# Side-chain replacements in a minibinder for a Lentimonas protein

The target is an unannotated protein, or possibly one domain of it, from an unclassified Lentimonas.

Target sequence: MFEKFKNKPSSDDAPRFEPRWKEELHCYYKKHHFLLEFTMGKLGTYFPIESTWKESAPQKLKNDWAYVRDEAEKWSKKNNAGFYVDQTAWIHFYGNN

Starting binder sequence: SILAEALRHLRAIGPFLTREEKVEYFAKIRRGPSPEALEELRAMRAEVSRFLEEQGPDYPDEAFEAMRARVRAVLEKYFN

This is the structural model for those sequences.
Amino acid sequence: MFEKFKNKPSSDDAPRFEPRWKEELHCYYKKHHFLLEFTMGKLGTYFPIESTWKESAPQKLKNDWAYVRDEAEKWSKKNNAGFYVDQTAWIHFYGNN
Amino acid sequence: SILAEALRHLRAIGPFLTREEKVEYFAKIRRGPSPEALEELRAMRAEVSRFLEEQGPDYPDEAFEAMRARVRAVLEKYFN
């Protein structure tokens, strides 16, 4: 049991989040890279609604919305940022037009 | 629907808008865009998608500001 949790790298099994300037939150999950909105005025993550996610997510991620949402919320709270699921929130998946 | 399509395009260009601008334009677009405005928004979405893919995640500040200015100009012309 203990070793399962110890050997679970974020890039393989859990999303990794990196805030950058231009109000971008860079996300790495299952070898995919995508962008979320991370506002600097009122520090907050704006996460897309499920239909927005499914419109653009690569096939392997289409059913992962709820899991990634929950992980983004955990990250946001750990970093003292608000977390909002919002129908105006954008998402961009690199390499998946 | 025309409105649903317009909202999808407006959302997709969001990387180049502030949160306040998104709120403003999402409210304005609910009045229903003209066919010309919808077509321009569709073209703008395509341009933004190309920019993000071609520049990758570490695009230059100048390129970002140019794209932001272009997005704002289209919105001001067709949605004010």

All structures and binding effects here are computed estimates, which only experiments could confirm.

## Step 1

The parent sequence, meaning the best design so far, is initially the starting binder. Its R11, in helix 1, touches target T52, A89 and W90 and hydrogen-bonds to Q87's backbone. Its E53, in helix 3, contacts target H92, Y94, G95 and N97. Rate R11→F with E53→D: helps, hurts, or neutral?

Prediction: Hurts badly, so the parent sequence stays. D53 keeps hydrogen bonds to H92 and G95 but loses its packing. F11 rests on target Q87 and T88, and its inability to hydrogen-bond may contribute.

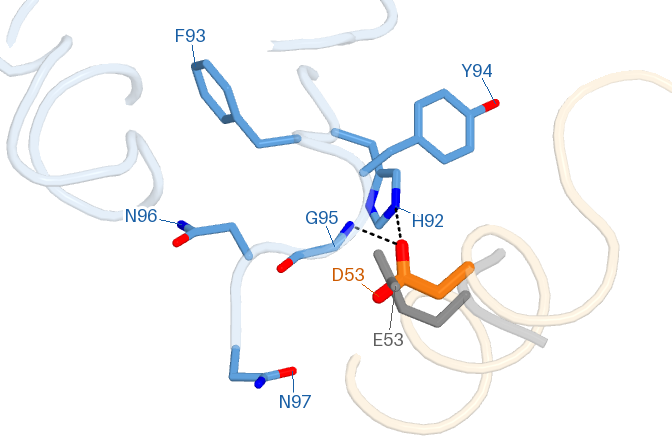
E53→D beside target residues H92 to N97, with the old side chain gray, the new one orange and the target's residues blue. These views use one predicted model apiece and draw its polar contacts as dashes; the text goes by what most predictions agree on, which may be fewer bonds.

## Step 2

In binder helix 4, D61 touches target W21 and forms a salt bridge with target K22, against which F64 also packs. Up, down, or flat: how do D61→E and F64→L affect binding?

Prediction: Far down, and both are discarded. The variant has no reliable modelled placement, so contacts cannot explain the loss.

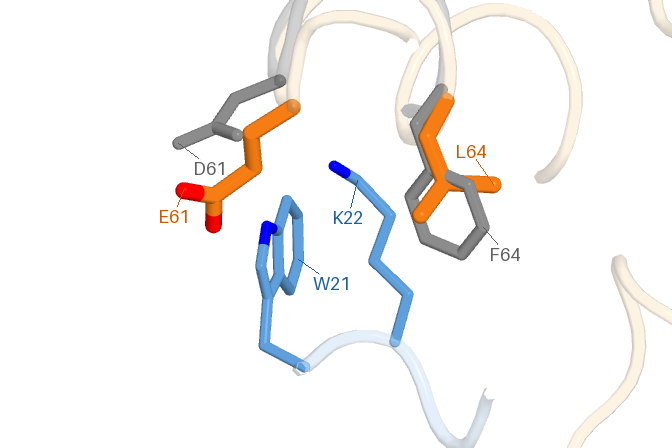
D61→E and F64→L, overlaid on the earlier design's pose, near target W21 and K22.

## Step 3

In binder helix 2, F26 lies against target T88, while R30 makes no lasting contact. What is the binding consequence of F26→S with R30→K?

Prediction: Improvement, and both join the parent sequence. Neither new residue holds on to the target. Binder R8 loses its salt bridge to target E55, R11 gains one, and G14's backbone hydrogen-bonds to target W90. Removing the bulky ring may let helix 1 settle differently, though neither replacement is tested alone.

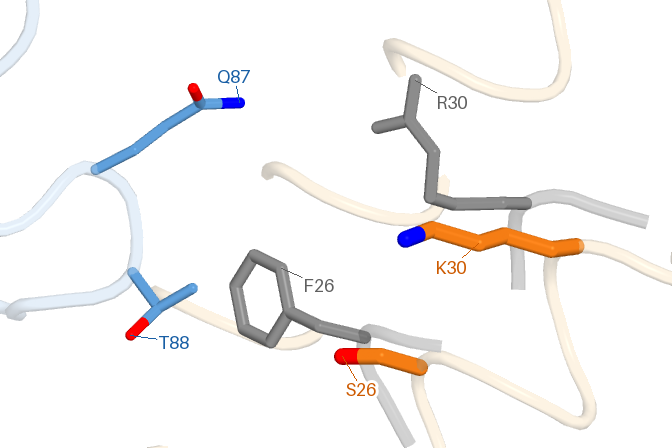
F26→S and R30→K with target Q87 and T88.

## Step 4

Binder loop residue P57 packs against target H33 and Y94, and D61 against target W21. Do P57→Y and D61→V help, hurt, or leave binding unchanged?

Prediction: They hurt and are dropped. Both retain their packing, and Y57 adds hydrogen bonds to target R20 and H33. Binder R11, however, loses its bonds to target T52 and Q87. Losing proline's rigidity could also offset the local gains.

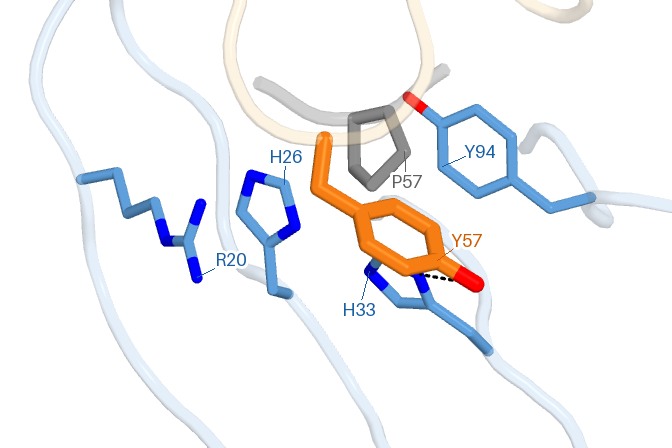
P57→Y among target R20, H26, H33 and Y94.

## Step 5

Binder V74, in helix 4, has no persistent target contact. Does V74→L send binding up, down, or leave it flat?

Prediction: About flat, and valine stays. Leucine also lies away from the target, which probably explains the tolerance. Binder F64 loses contact with target W21 at little apparent cost.

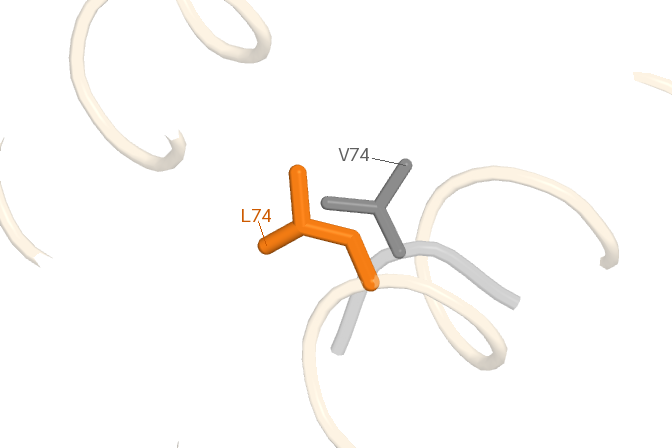
V74→L, with no target residue close enough to draw.

## Step 6

In the binder's loops, P15 rests on target W90, while Y59 packs against target K22 and hydrogen-bonds to E24. Which word describes the effect of P15→L with Y59→F?

Prediction: Decline, a large one, so neither is kept. Both packing contacts survive, but phenylalanine lacks the hydroxyl to bond with E24. That loss, a looser loop at position 15, or both may be responsible.

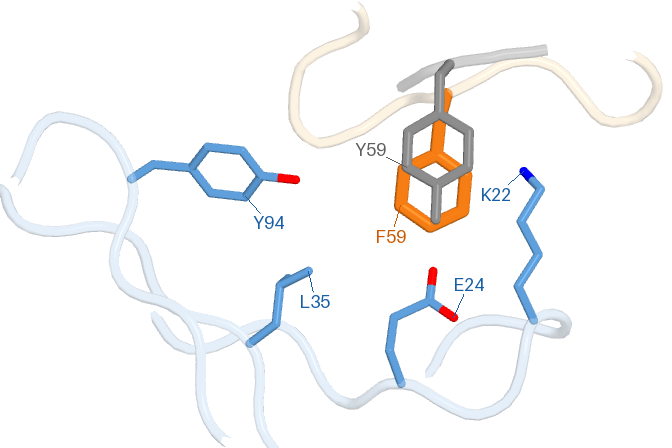
Y59→F near target K22, E24, L35 and Y94.

## Step 7

Binder loop residue D58 forms a salt bridge with target R20, and its neighbor Y59 contacts target K22 and E24. Rate D58→E with Y59→E: helps, hurts, or neutral?

Prediction: Hurts, leaving the parent sequence unchanged. Neither glutamate engages the target steadily, and binder P57 loses target Y94. Keeping the charge at 58 does not preserve the bridge, and an acid at 59 probably suits E24 poorly.

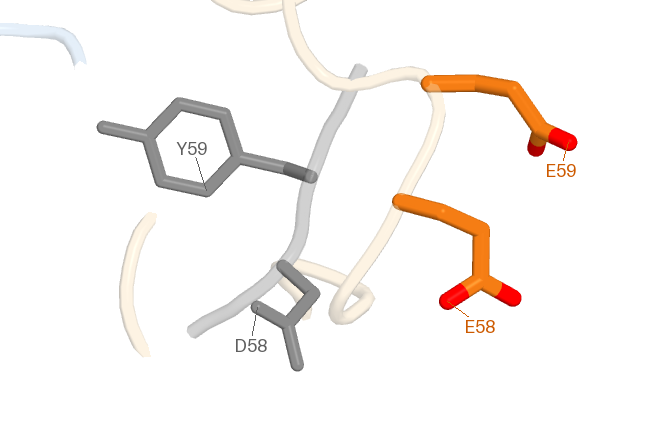
D58→E and Y59→E, with the old binder overlaid on the new pose and no target residue near enough to draw.

## Step 8

Binder R19, in helix 2, forms salt bridges with target E37 and D86, hydrogen-bonds to T88 and packs against T39 and Y46. Binder P15 touches target W90. Up, down, or flat for P15→M with R19→H?

Prediction: Sharply down, and both are rejected. M15 still touches W90, but binder G14's bond to it disappears. H19 retains only Y46. Short and mostly uncharged, histidine is probably a poor substitute in this acidic patch.

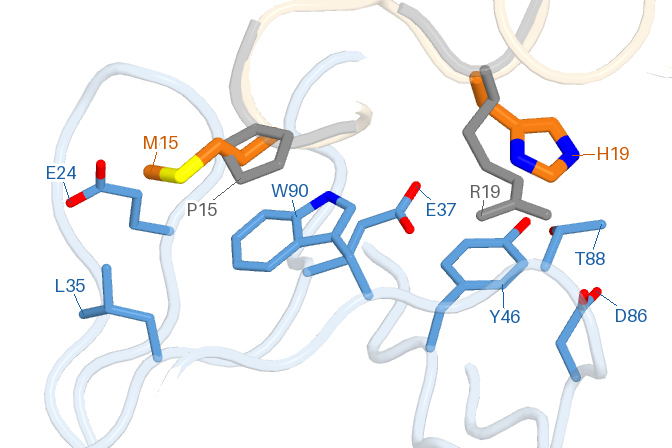
R19→H and P15→M with target E24, L35, E37, Y46, D86, T88 and W90.

## Step 9

In binder helix 1, R8 only grazes target E55, and G14's backbone hydrogen-bonds to target W90. Describe the effect of R8→N with G14→V.

Prediction: Decline, and a steep one, so the parent sequence stands. No dependable pose emerges. Valine might crowd the close approach to W90, but that is conjecture.

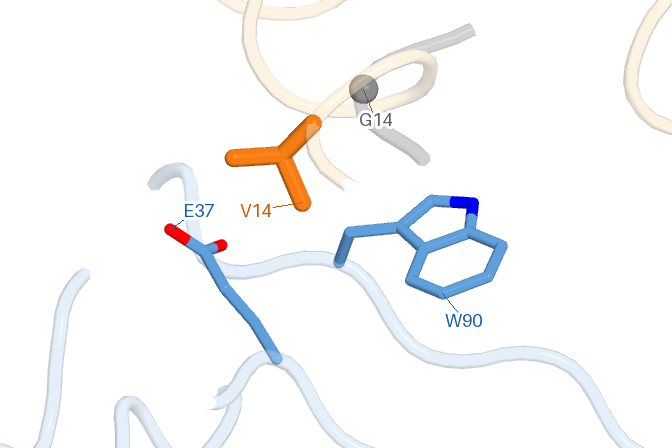
G14→V near target E37 and W90.

## Step 10

Binder R8 again sits at the edge of target E55's reach. Does R8→E help, hurt, or prove neutral?

Prediction: Roughly neutral, and arginine stays. E8 brings like charges close, and binder R11 loses its hydrogen bonds to target T52 and Q87. This tolerance suggests that position 8 matters little here, making G14→V the likelier problem in step 9.

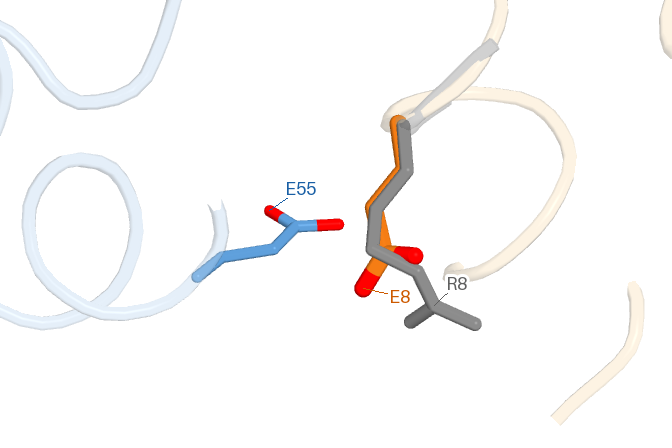
R8→E beside target E55.

## Step 11

Binder L52, in helix 3, packs against target H92, and P15 against target W90. With P15→M and L52→F, is binding up, down, or flat?

Prediction: Far down, and neither is retained. Both contacts persist, and F52 also reaches target Y94. As in step 8, binder G14 loses its bond to W90, hinting that methionine disturbs the neighboring backbone.

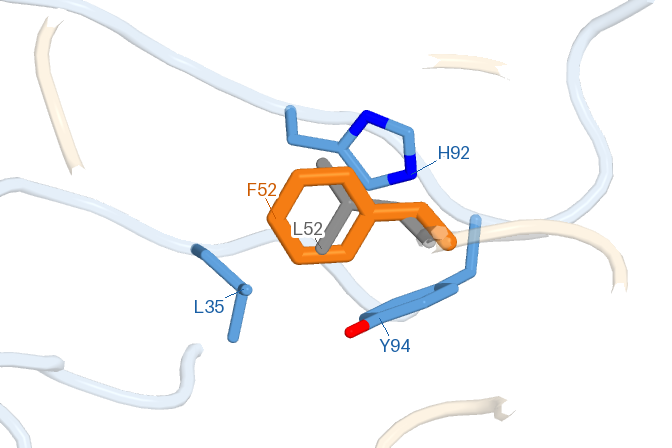
L52→F with target L35, H92 and Y94.

## Step 12

Binder R19 pairs with target E37 and D86 and touches T39, Y46 and T88. Binder Y59 contacts target K22 and E24. What verdict fits R19→Y with Y59→W?

Prediction: Decline, by a wide margin, so both are dropped. Y19 keeps only Y46. W59 packs against target E24 and L35 without the hydrogen bond. Aromatic bulk apparently cannot make up for the lost polar interactions.

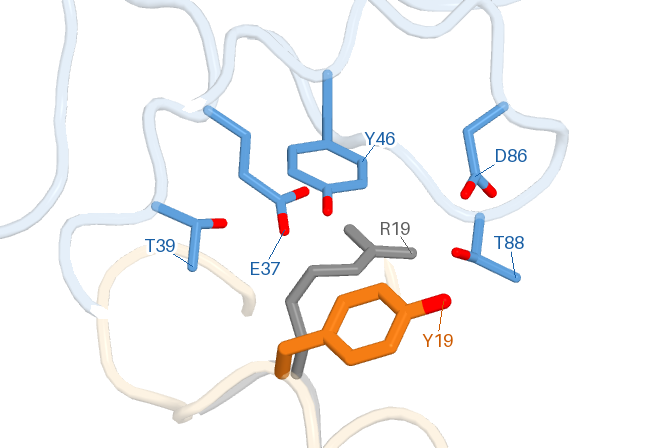
R19→Y among target E37, T39, Y46, D86 and T88.

## Step 13

The binder's own K22, in helix 2, forms a salt bridge with target E37 and hydrogen-bonds to T88's backbone. Rate K22→M: helps, hurts, or neutral?

Prediction: Helps, and M22 enters the parent sequence. Methionine packs against T88, while binder R11 loses packing against target T52, A89 and W90. Lysine's interactions may not repay the cost of shedding water from its charge, especially with binder R19 already pairing with E37.

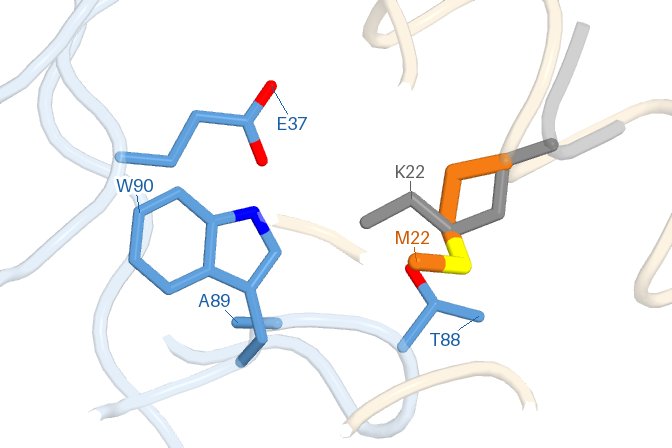
Binder K22→M with target E37, T88, A89 and W90.

## Step 14

Binder M22 now lies against target T88, and P15 against target W90. Up, down, or flat: what follows from P15→L with M22→E?

Prediction: Down, so both are discarded. L15 keeps W90, but E22 sits near the acidic target residues E23 and E37. The binder shifts, and its R11 loses target T52 and E55. Charge repulsion plausibly contributes.

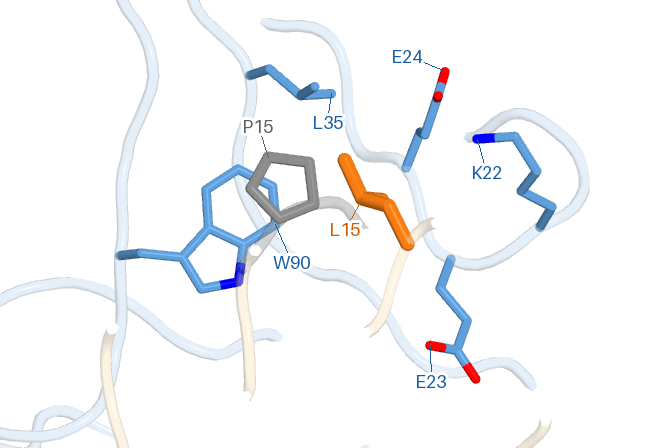
P15→L near target K22, E23, E24, L35 and W90.

## Step 15

Binder R8 now packs against target E55, while Y59 contacts target K22 and E24. Sum up R8→Q with Y59→L.

Prediction: Decline, a severe one, and the parent sequence stays. Q8 scarcely reaches E55, and L59 makes only a backbone hydrogen bond to target K22. Given the earlier tolerance at position 8, losing tyrosine is the likelier cause.

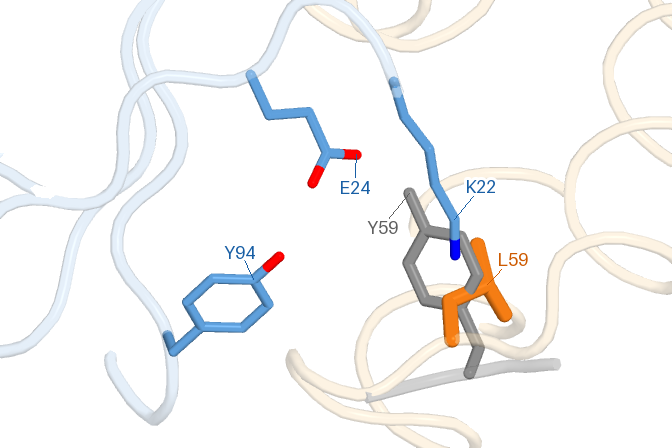
Y59→L with target K22, E24 and Y94.

## Step 16

Binder E53 now touches only target N97, and Y59 still meets target K22 and E24. Do E53→Q and Y59→D help, hurt, or make no difference?

Prediction: They hurt greatly and are rejected. Q53 hydrogen-bonds to target G95's backbone, but D59 makes no stable contact. Once more, the missing ring and hydroxyl are a probable cost.

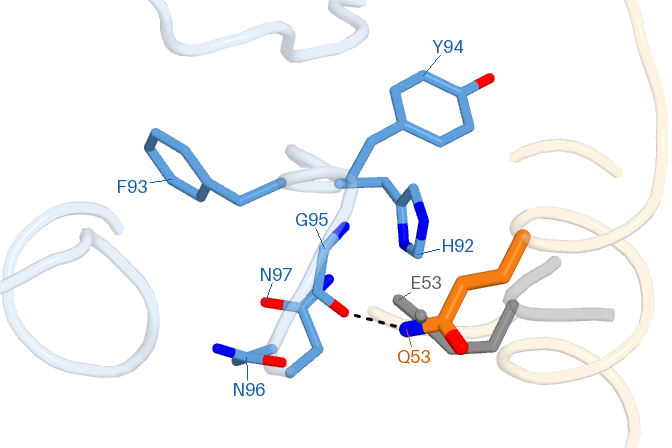
E53→Q beside target residues H92 to N97.

## Step 17

Binder G56, in the loop after helix 3, just brushes target Y94. Is binding up, down, or flat with G56→N?

Prediction: Far down, so glycine stays. N56 hydrogen-bonds to target H33 and Y94, but binder P57 loses its packing against both. Asparagine may displace the proline or distort a turn that needs glycine.

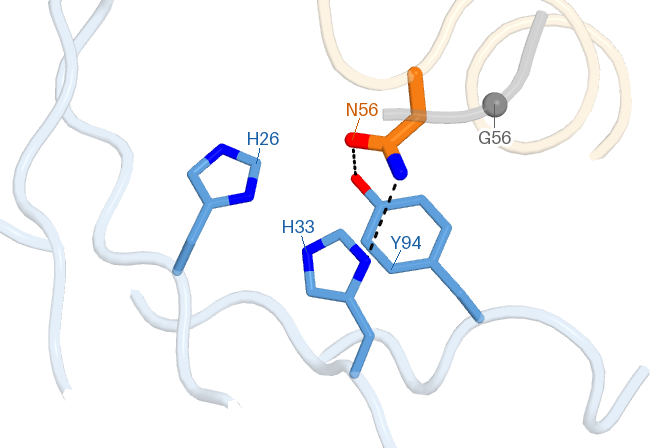
G56→N with target H26, H33 and Y94.

## Step 18

Binder E53 touches target N97, while E65, in helix 4, has no regular target contact. Give a verdict on E53→A with E65→Y.

Prediction: Improvement, and both are carried forward. Neither new residue contacts the target consistently, so the contacts leave the gain unexplained. Alanine's helix preference or the reduced negative charge might help.

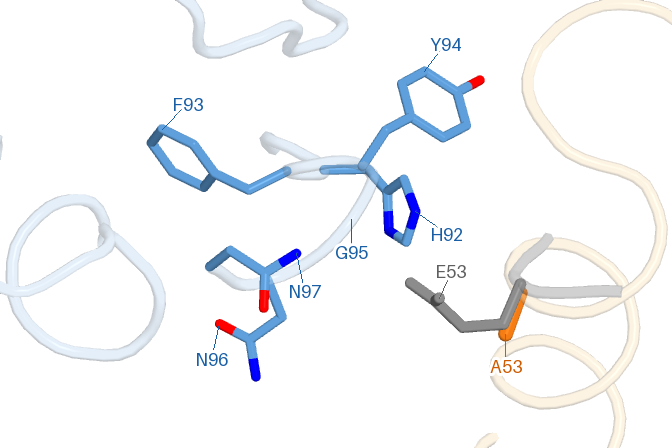
E53→A beside target residues H92 to N97.

## The resulting design

The best design carries K22→M, F26→S, R30→K, E53→A and E65→Y. It is predicted to bind far better than the starting binder, with a confidently modelled interface.

Final binder sequence: SILAEALRHLRAIGPFLTREEMVEYSAKIKRGPSPEALEELRAMRAEVSRFLAEQGPDYPDEAFYAMRARVRAVLEKYFN

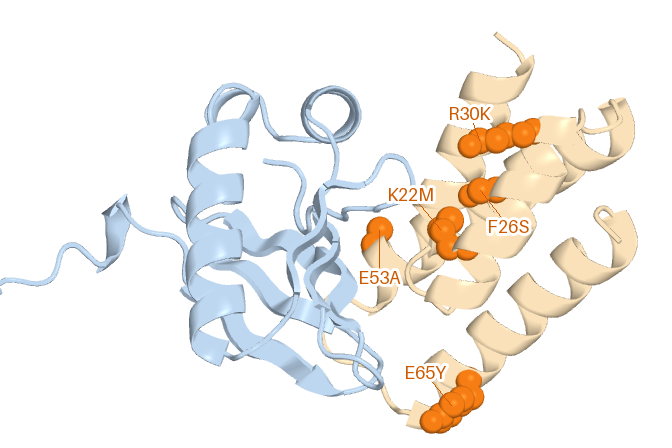
The whole final complex, with the target pale blue, the binder pale orange and side chains that differ from the start as orange spheres.

## What the predictions favor

Around target W90, the predictions favor binder G14 and P15, a small residue and a rigid one. They favor long, positive arginines at binder 11, reaching target T52, E55 and Q87, and at 19, reaching E37, Y46 and T88. At binder 22, uncharged methionine against T88 fares better than lysine.

Along the other part of the interface, they favor binder G56 and P57 beside target H33 and Y94, the short acid D58 against R20, and Y59 with its hydrogen bond to E24. Binder L52 covers target H92, while D61 and F64 meet target W21 and K22. Most of these preferences rest on paired replacements, so individual contributions remain uncertain.

Binder positions 8 and 74 tolerate the single replacements tried, and small residues suffice at 26 and 53. The predictions argue against acids at binder 22 or 59, aromatic substitutes for R11 or R19, and enlarging G14 or G56, even where the larger side chain adds hydrogen bonds.